# Shaping a minibinder for N-(5'-phosphoribosyl)anthranilate isomerase

An isoleucine sits on a loop of our target, offering a greasy side chain between a helix and a patch of strands. The target is N-(5'-phosphoribosyl)anthranilate isomerase from the Terrabacteria group, an enzyme of tryptophan biosynthesis.

Target sequence: MTRIKICGLRTAQDIQVVATLPCSYVGFVFARASRRAITFEQAKTLRKQLLCVCANKHKIAPATVGVFVNEAVDVVAHCLNSGVCDICQLHGVEDENYIARLRKLSDKPCIQALRITSAADVAKAQHSKADYVLLDAGAGDGKSFNWTFAQAMTRPYFLAGGLNSQNVTEAITVLHPFAVDVSSGVEEQGHKSELKMNAFCTAVVNADKASKKEVQHG

Starting binder, 65 residues: MSDESAEAARRRMIRESGLSPELQEEALEVIREQAGFDPDPNSPYFREMLYRVASYLAVLKELER

Structure prediction before any mutation:
Amino acid sequence: MTRIKICGLRTAQDIQVVATLPCSYVGFVFARASRRAITFEQAKTLRKQLLCVCANKHKIAPATVGVFVNEAVDVVAHCLNSGVCDICQLHGVEDENYIARLRKLSDKPCIQALRITSAADVAKAQHSKADYVLLDAGAGDGKSFNWTFAQAMTRPYFLAGGLNSQNVTEAITVLHPFAVDVSSGVEEQGHKSELKMNAFCTAVVNADKASKKEVQHG
Amino acid sequence: MSDESAEAARRRMIRESGLSPELQEEALEVIREQAGFDPDPNSPYFREMLYRVASYLAVLKELER
Repeated sequence: MTRIKICGLRTAQDIQVVATLPCSYVGFVFARASRRAITFEQAKTLRKQLLCVCANKHKIAPATVGVFVNEAVDVVAHCLNSGVCDICQLHGVEDENYIARLRKLSDKPCIQALRITSAADVAKAQHSKADYVLLDAGAGDGKSFNWTFAQAMTRPYFLAGGLNSQNVTEAITVLHPFAVDVSSGVEEQGHKSELKMNAFCTAVVNADKASKKEVQHG
Repeated sequence: MSDESAEAARRRMIRESGLSPELQEEALEVIREQAGFDPDPNSPYFREMLYRVASYLAVLKELER
């Protein structure tokens, strides 16, 4: 079963929609340069709302993933330990020393995001000491991702970068990632679209059903 | 690593989560039910699931007040 991450949530309406979706992860962006950035106080409020809405439906809420870019390790640890987020995602140039220091300060899971433009980038992802790795084709243009590099992975990974309801089925069928991550691919004019979020999740669920039929036939 | 069994490791991590003793046993049951198996306590999946379930149980307790 391919897990779904919906990143860049900002509003109470975003929370109301994702609480109805079969996602395992939701992302809050803390990198100030991002147009999707929110504050820690906003994230606390949205996380509390998510937990309450899901609990009222007798549903385990998705994990909240805090996305950081080159943030001080103590700040990341504080966010994890105070319940601002459940998982951190390191989307800058954080190295193995940074990850080791973070692990001494918090036992909560860590995702290392790595931009994939070469076989060397895949090797870094393969050997990362983070709990999860995220393979990001987002070199700023939202376009090309050489899936051949990702096919060399032998560990579970999040697949990110330019995914949407039109291409995620093929990505799942070709790569079999642990999870798929989407942000702009479910937005309309810079805002999360309920219609696009539903379509993305439906495409993932349908791709998994098709894969199960293929395995049973083979 | 120690000779700690998988079950002992799961229970230790649940004790260290900050849940009250009465919720600690419920947390393990909910994790098993949601997973459909006993997750490997050394996997990031178990740690992730533990924090999600602990948050869920804490909110349910608040709603019952």

That isoleucine is Ile60, and the binder's second helix meets it with Val30 and Gln34. The third helix supplies the rest: Pro44, Arg47, Glu48 and Tyr51 lie around the target's strands, Arg52 and Tyr56 meet the Ile60 loop, and Ser55, Val59, Leu60 and Leu63 follow the target's helix.

Each candidate changes the parent, meaning the best binder so far. All structures and outcomes here are computed, by predicting each complex and assessing its interface, and none is measured.

## p.Glu48Ala, p.Val59Ala and p.Lys61Leu

What happens if the third helix takes two alanines and a leucine? The combination is predicted to destabilize the complex greatly. In the parent, Glu48 hydrogen-bonds to target Tyr25 and Tyr132, Val59 rests against target Leu51, Cys52 and Ala55, and Lys61 has no lasting partner. The candidate cannot be placed reliably, perhaps because two separate footholds shrink together.

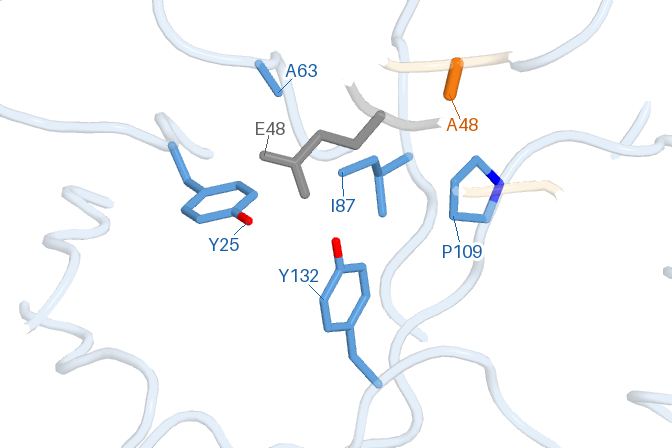
At p.Glu48Ala, the old side chain is gray, the new one orange, and target residues, including Tyr25, Ile87 and Tyr132, blue. Throughout, dashed lines are the polar contacts of just the one model drawn; the text follows the consensus of the predictions, so the two can differ.

## p.Pro39Leu

Does replacing a loop proline with leucine matter? It is predicted to strengthen binding, and this candidate becomes the parent. Neither residue steadily touches the target. However, binder Gln34 gains hydrogen bonds to the backbone of target His58 and Ile60, while binder Arg47 loses its bond to target Asp107. Removing proline's constraining ring may let the helices settle differently.

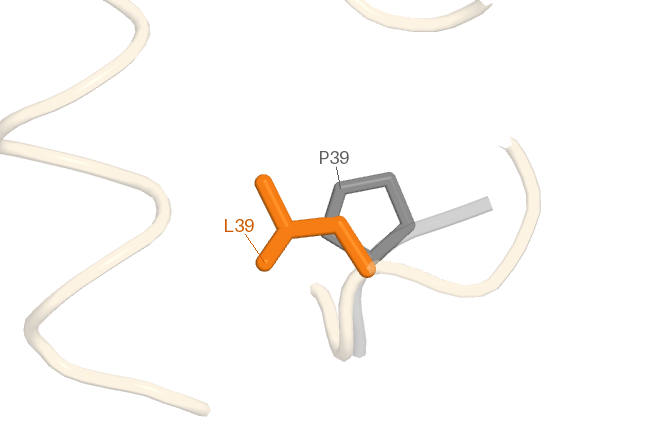
The p.Pro39Leu site, with the old binder laid onto the new pose and no target residue near enough to draw.

## p.Gln34Leu, p.Arg52Val and p.Leu60Phe

How does a more hydrophobic face fare? It comes out far behind in the prediction, with no dependable binding arrangement. The parent's Gln34 and Arg52 hydrogen-bond to the backbone of the target's Ile60 loop, which leucine and valine side chains cannot do. That is a plausible cause, though phenylalanine also adds bulk where binder Leu60 grazes target Ala55 and His58.

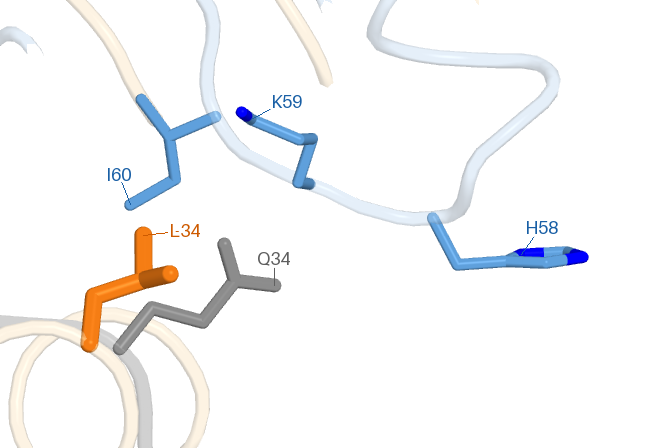
The p.Gln34Leu variant laid onto the parent's pose, beside target His58, Lys59 and Ile60.

## p.Val30Gln, p.Gln34Tyr and p.Tyr45His

What about glutamine and tyrosine on the second helix, with histidine on the third? Together they are predicted to weaken binding. Binder Tyr34 touches target Ile60 but lacks glutamine's backbone bonds, and position 30 still only brushes Ile60. Binder His45 trades tyrosine's contacts with target Arg3 and Phe178 for a backbone hydrogen bond to target Tyr132. Either loss could matter.

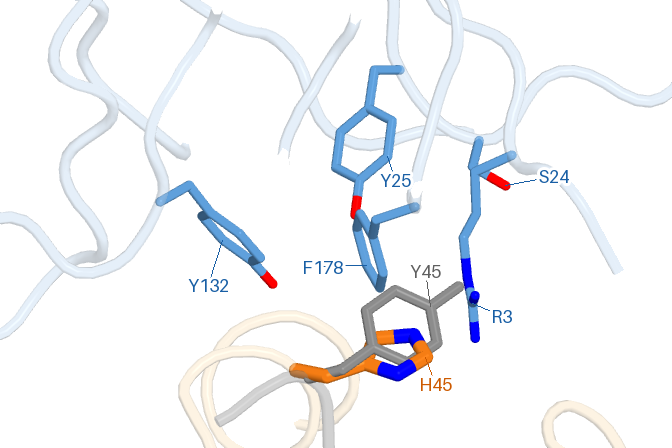
A view of p.Tyr45His with target Arg3, Tyr132 and Phe178.

## p.Gln34Glu, p.Phe37His and p.Glu48Ile

Suppose position 34 gains an acid, position 48 loses one, and the loop takes a histidine? The set is predicted to be severely damaging. Binder Glu34 loses the bonds to the target backbone, consistent with a carboxylate having no hydrogen to donate. Binder Ile48 lies against target Ile87 and Pro109 without bonding to the tyrosines, and position 37 remains unengaged. We cannot apportion the blame.

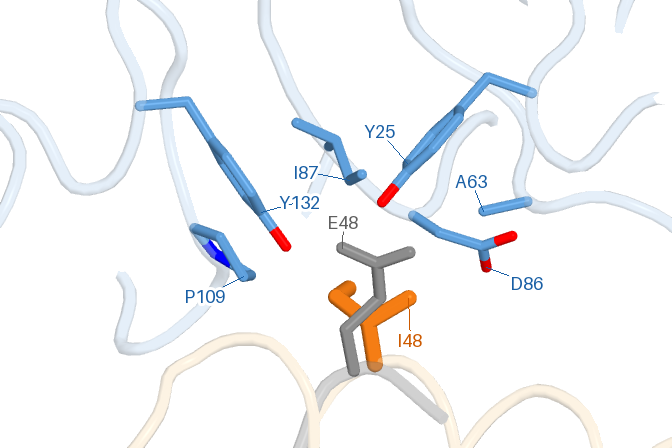
A view of p.Glu48Ile among target Tyr25, Ile87, Pro109 and Tyr132.

## p.Arg52Ala

What follows from trimming this third-helix arginine alone? The change is predicted to destabilize the complex. Binder Arg52 bonds to the backbone of target Ala61 and lies along Pro62 and Ala63, whereas alanine merely skims target Ile60. Binder Gln34 loses its backbone bonds too, suggesting that the long arginine helps hold the binder against the whole loop.

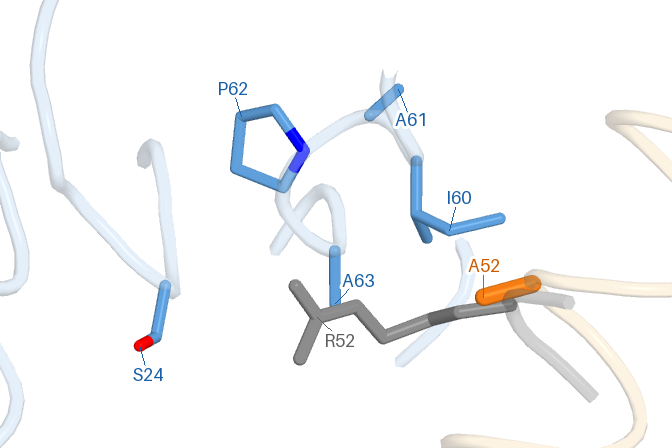
The p.Arg52Ala site beside target Ile60, Ala61, Pro62 and Ala63.

## p.Gln34Val, p.Tyr45Gln and p.Leu60Asn

Where do a valine and two new amides leave us? This candidate comes out behind in the prediction. Binder Val34 loses the backbone bonds and scarcely reaches target Ile60. Binder Gln45 touches target Tyr132 and Phe178 but leaves Arg3, while binder Asn60 only grazes target Ala55. New hydrogen bonds from binder Arg47 and Ser55 apparently do not compensate.

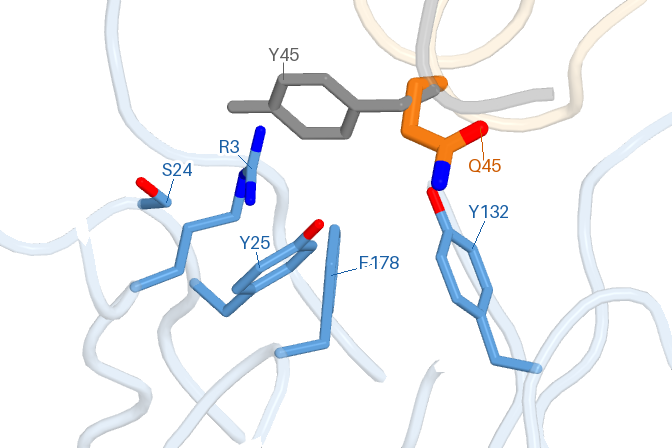
A view of p.Tyr45Gln with target Arg3, Tyr132 and Phe178.

## p.Gln34Phe, p.Arg52Tyr and p.Leu60Ile

Do aromatic rings at 34 and 52, with isoleucine at 60, suit the site? They are predicted to weaken binding sharply, and no trustworthy pose emerges. Once again the binder loses both Gln34 and Arg52. Despite its isoleucine, the target loop may need flexible hydrogen-bond donors more than extra hydrophobic surface.

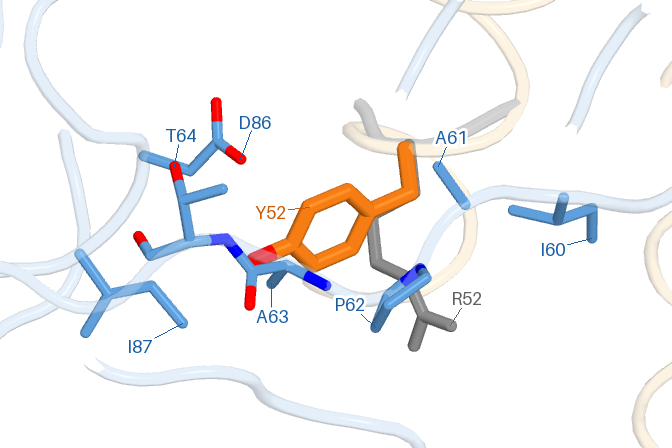
The p.Arg52Tyr variant laid onto the parent's pose, near target Ile60, Ala61, Pro62 and Ala63.

## p.Val59Thr

What does swapping a methyl for a hydroxyl do late in the third helix? It is predicted to be tolerated, with essentially no difference, so the parent stays. Threonine shares valine's branched shape and touches the same target residues, Leu51, Cys52 and Ala55. Preserving that coverage seems sufficient.

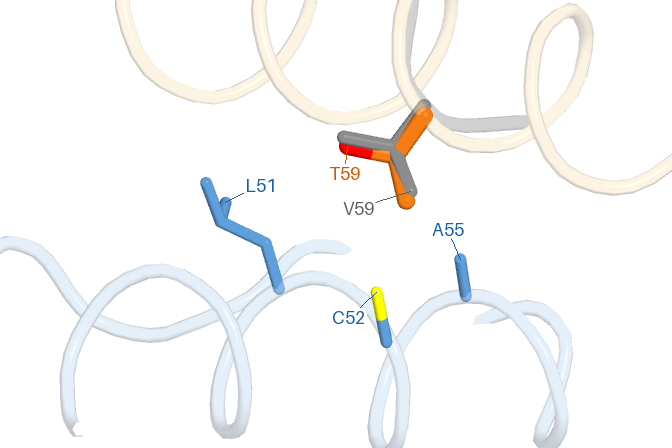
The p.Val59Thr site against target Leu51, Cys52 and Ala55.

## p.Arg32Lys, p.Val59Ala and p.Leu63Glu

And alanine at 59, alongside lysine at 32 and glutamate at 63? This trio is predicted to be damaging. Binder Ala59 reaches only target Leu51, and position 63 shifts from target Ala55 to Asn56. Position 32 has no steady partner either way. Thinner hydrophobic cover on the target helix may be responsible, although binder Gln34 also loses its bond to target His58.

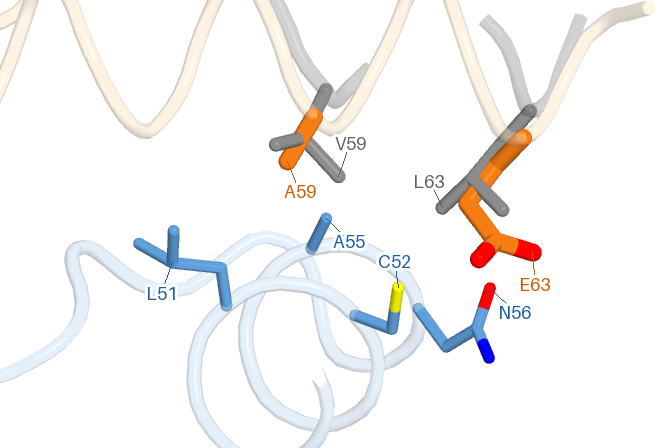
The changes p.Val59Ala and p.Leu63Glu along target Leu51, Cys52, Ala55 and Asn56.

## p.Glu48Met, p.Leu60Tyr and p.Leu63Asn

Can methionine replace the acid while two leucines become more polar? The prediction puts this candidate far behind, without a credible placement. Methionine cannot reproduce glutamate's bonds to target Tyr25 and Tyr132, and the parent's Leu60 and Leu63 both border target Ala55. The trouble could lie at either end of the binder's helix.

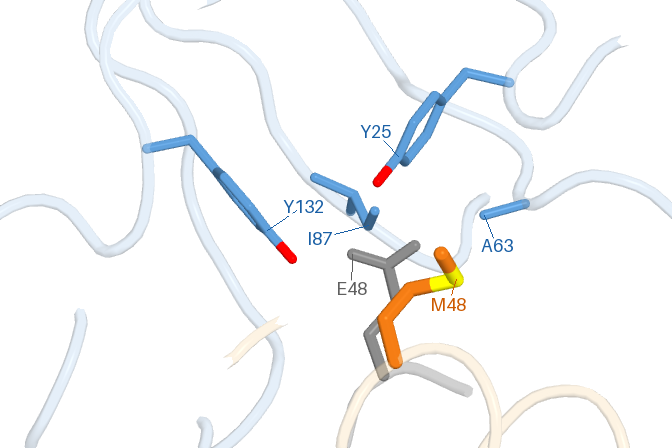
The p.Glu48Met variant laid onto the parent's pose, among target Tyr25, Ile87 and Tyr132.

## p.Tyr45Met

What if a flexible methionine replaces the ring early in the third helix? It is predicted to weaken binding. Where binder Tyr45 meets target Arg3 and Phe178, methionine reaches target Ile87, Ile111, Tyr132 and Phe158, and binder Asp38 gains a salt bridge to Arg3. Yet binder Glu48 loses target Tyr25, and binder Gln34 no longer nestles against Ile60 of the target. The new contacts may displace more valuable ones.

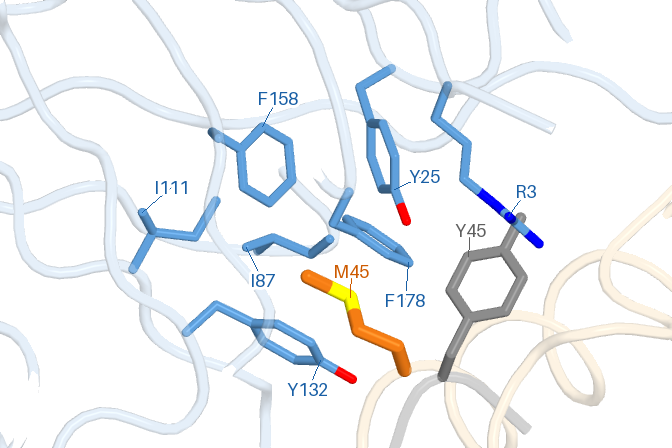
A view of p.Tyr45Met with target Arg3, Ile87, Ile111, Tyr132 and Phe158.

## p.Tyr51Glu, p.Tyr56Glu and p.Val59Tyr

What comes of turning two third-helix tyrosines into acids and putting a tyrosine at 59? A large destabilization is predicted, and the binder's position becomes uncertain. In the parent, Tyr51 leans on target Lys108, and Tyr56 covers target Ala55, His58, Lys59 and Ile60. Glutamates probably cannot replace those broad rings, and the new ring at 59 may crowd the target helix.

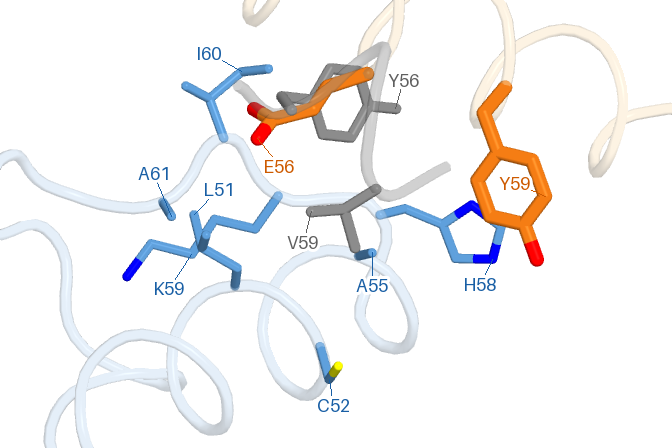
The changes p.Tyr56Glu and p.Val59Tyr near target Leu51, Cys52, Ala55, His58 and Ile60.

## p.Val59Met

How does a longer side chain do at 59? It is predicted to leave binding about the same and is not carried forward. Methionine keeps valine's contacts with target Leu51, Cys52 and Ala55, so this spot appears to accept different shapes. A new salt bridge from binder Glu62 to target Lys48 brings no evident net benefit.

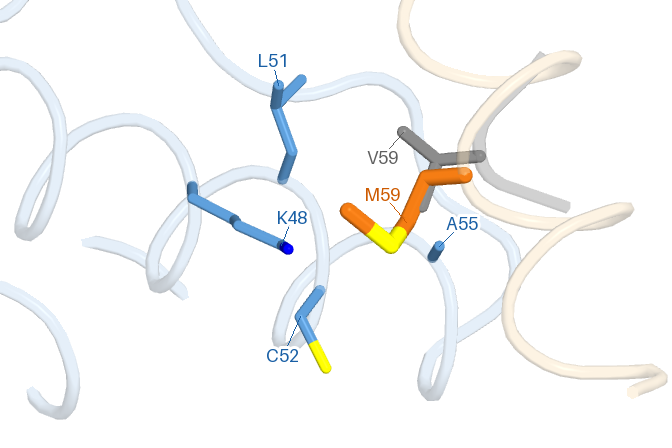
The p.Val59Met site beside target Lys48, Leu51, Cys52 and Ala55.

## p.Leu23Arg, p.Tyr45Glu and p.Glu48Val

What if the acid moves from 48 to 45, leaving valine in its place, while position 23 takes arginine? The combination is predicted to be advantageous and becomes the parent. Binder Glu45 forms a salt bridge with target Arg3, keeps contact with Phe178 and bonds through its backbone to Tyr132. Binder Val48 gives up the bonds to the tyrosines and sits against hydrophobic target Ile87 and Pro109. Binder Arg47 and Ser55 also gain hydrogen bonds, while Arg23, on the second helix, has no lasting partner. The charge pairing is a plausible contributor, but no candidate tests it alone.

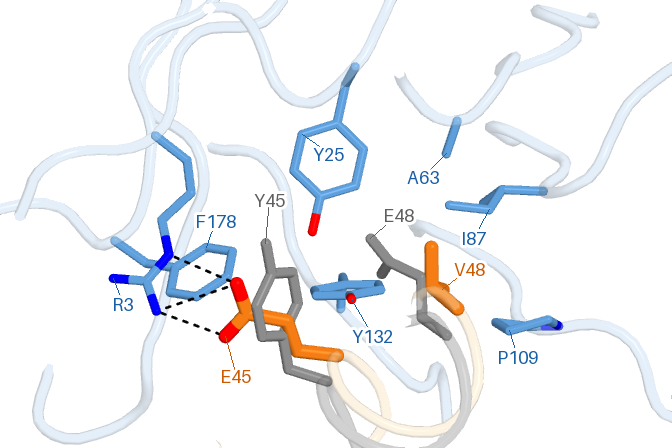
The changes p.Glu48Val and p.Tyr45Glu among target Arg3, Ile87, Pro109, Tyr132 and Phe178.

## p.Phe46Tyr, p.Val48Thr and p.Val59Thr

How does the third helix take three new hydroxyls? This candidate comes out ahead in the prediction and takes over as parent. Binder Thr48 still touches target Ile87 and adds a hydrogen bond to Tyr132, which may suit this partly polar patch. Binder Thr59 keeps target Leu51 and Cys52, and binder Tyr46 makes no steady contact. Elsewhere, binder Glu26 and Val30 engage target His58, though binder Tyr56 lets go of it. Since p.Val59Thr alone makes no difference in the earlier parent, the other changes are likelier contributors, but we cannot separate them.

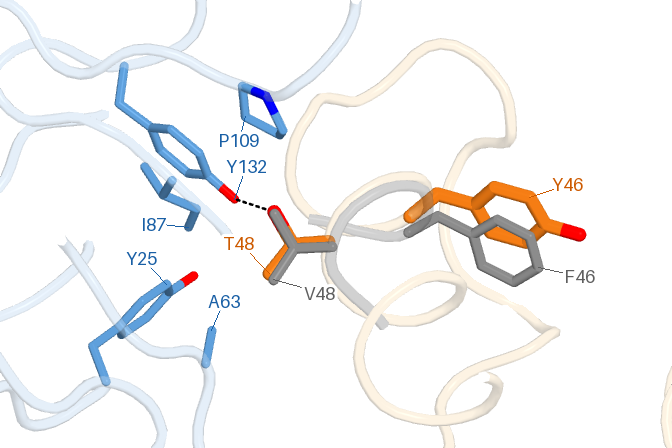
The changes p.Val48Thr and p.Phe46Tyr, shown with target Tyr25, Ile87, Pro109 and Tyr132.

## p.Pro44Asn, p.Tyr56Val and p.Thr59Leu

What do asparagine, valine and leucine do along the same helix? They are predicted to be highly damaging, and no reliable complex emerges. The parent's Pro44 rests on target Asp131 and Tyr132, while its Tyr56 spans target Ala55 and Ile60. Losing either ring could unseat the helix. Leucine at 59 seems a weaker suspect, given the earlier tolerance of methionine.

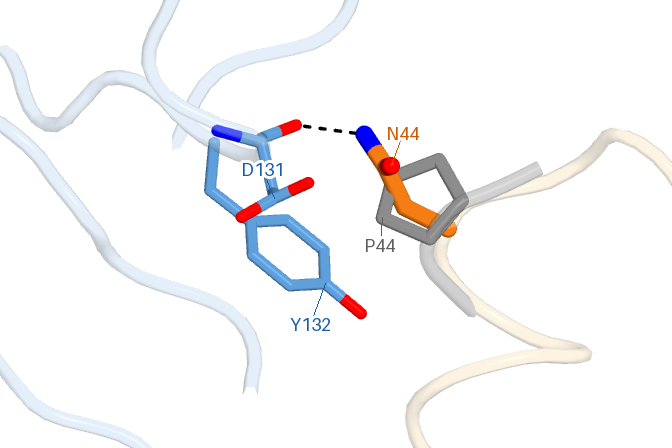
The p.Pro44Asn site beside target Asp131 and Tyr132.

## p.Val30Leu, p.Glu45Tyr and p.Thr59Val

Suppose positions 45 and 59 return to their starting residues while 30 grows to leucine? Binding is predicted to weaken greatly. Binder Tyr45 touches target Tyr132, Pro156 and Phe178 but forfeits the salt bridge to Arg3. Binder Leu30 only brushes target Ile60, and binder Glu26 and Gln34 lose their hydrogen bonds to that loop. These losses apparently outweigh binder Val59 regaining target Ala55.

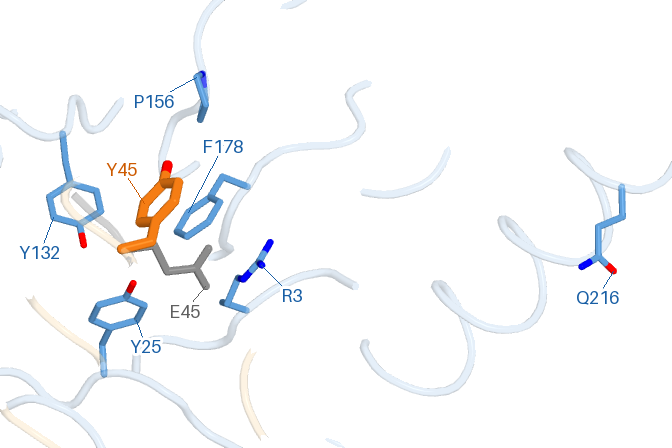
A view of p.Glu45Tyr with target Arg3, Tyr132, Pro156 and Phe178.

## The resulting binder and what the target asks of it

The best design carries p.Leu23Arg, p.Pro39Leu, p.Tyr45Glu, p.Phe46Tyr, p.Glu48Thr and p.Val59Thr. It comes out far ahead of the start in the prediction, with a confidently modelled interface.

Final binder: MSDESAEAARRRMIRESGLSPERQEEALEVIREQAGFDLDPNSPEYRTMLYRVASYLATLKELER

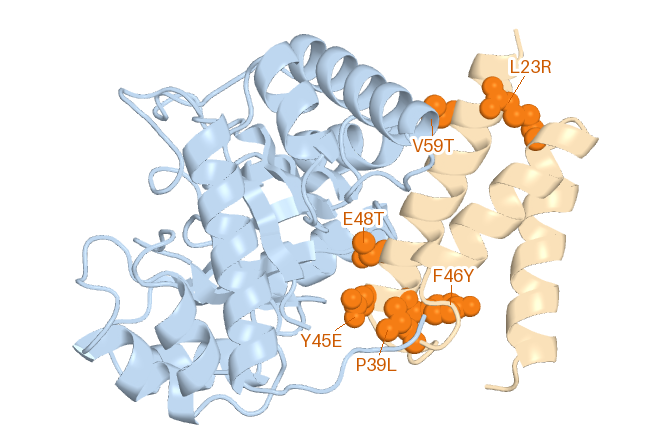
The whole final complex, with the target pale blue, the binder pale orange and side chains that differ from the start as orange spheres.

So what does this target want? At its Ile60 loop, the predictions favor flexible hydrogen-bond donors that reach the backbone, binder Gln34 and Arg52, with Val30 and Tyr56 covering the isoleucine. Leucine at binder position 39 appears to help indirectly.

Around the strands, they favor an acid at binder position 45 facing target Arg3, and a small branched residue at 48, preferably threonine, beside target Ile87 and Tyr132, though both preferences come from combined changes. Binder Pro44 and Tyr51 add ring contacts, and binder Arg47 pairs with target Asp131. Against the target's helix, position 59 accepts valine, threonine or methionine.

The predictions argue against trimming binder Arg52 or putting methionine at 45. Less directly, since other changes come along, they also discourage replacing Gln34, shrinking position 59 to alanine, and removing the rings at 44, 51 and 56.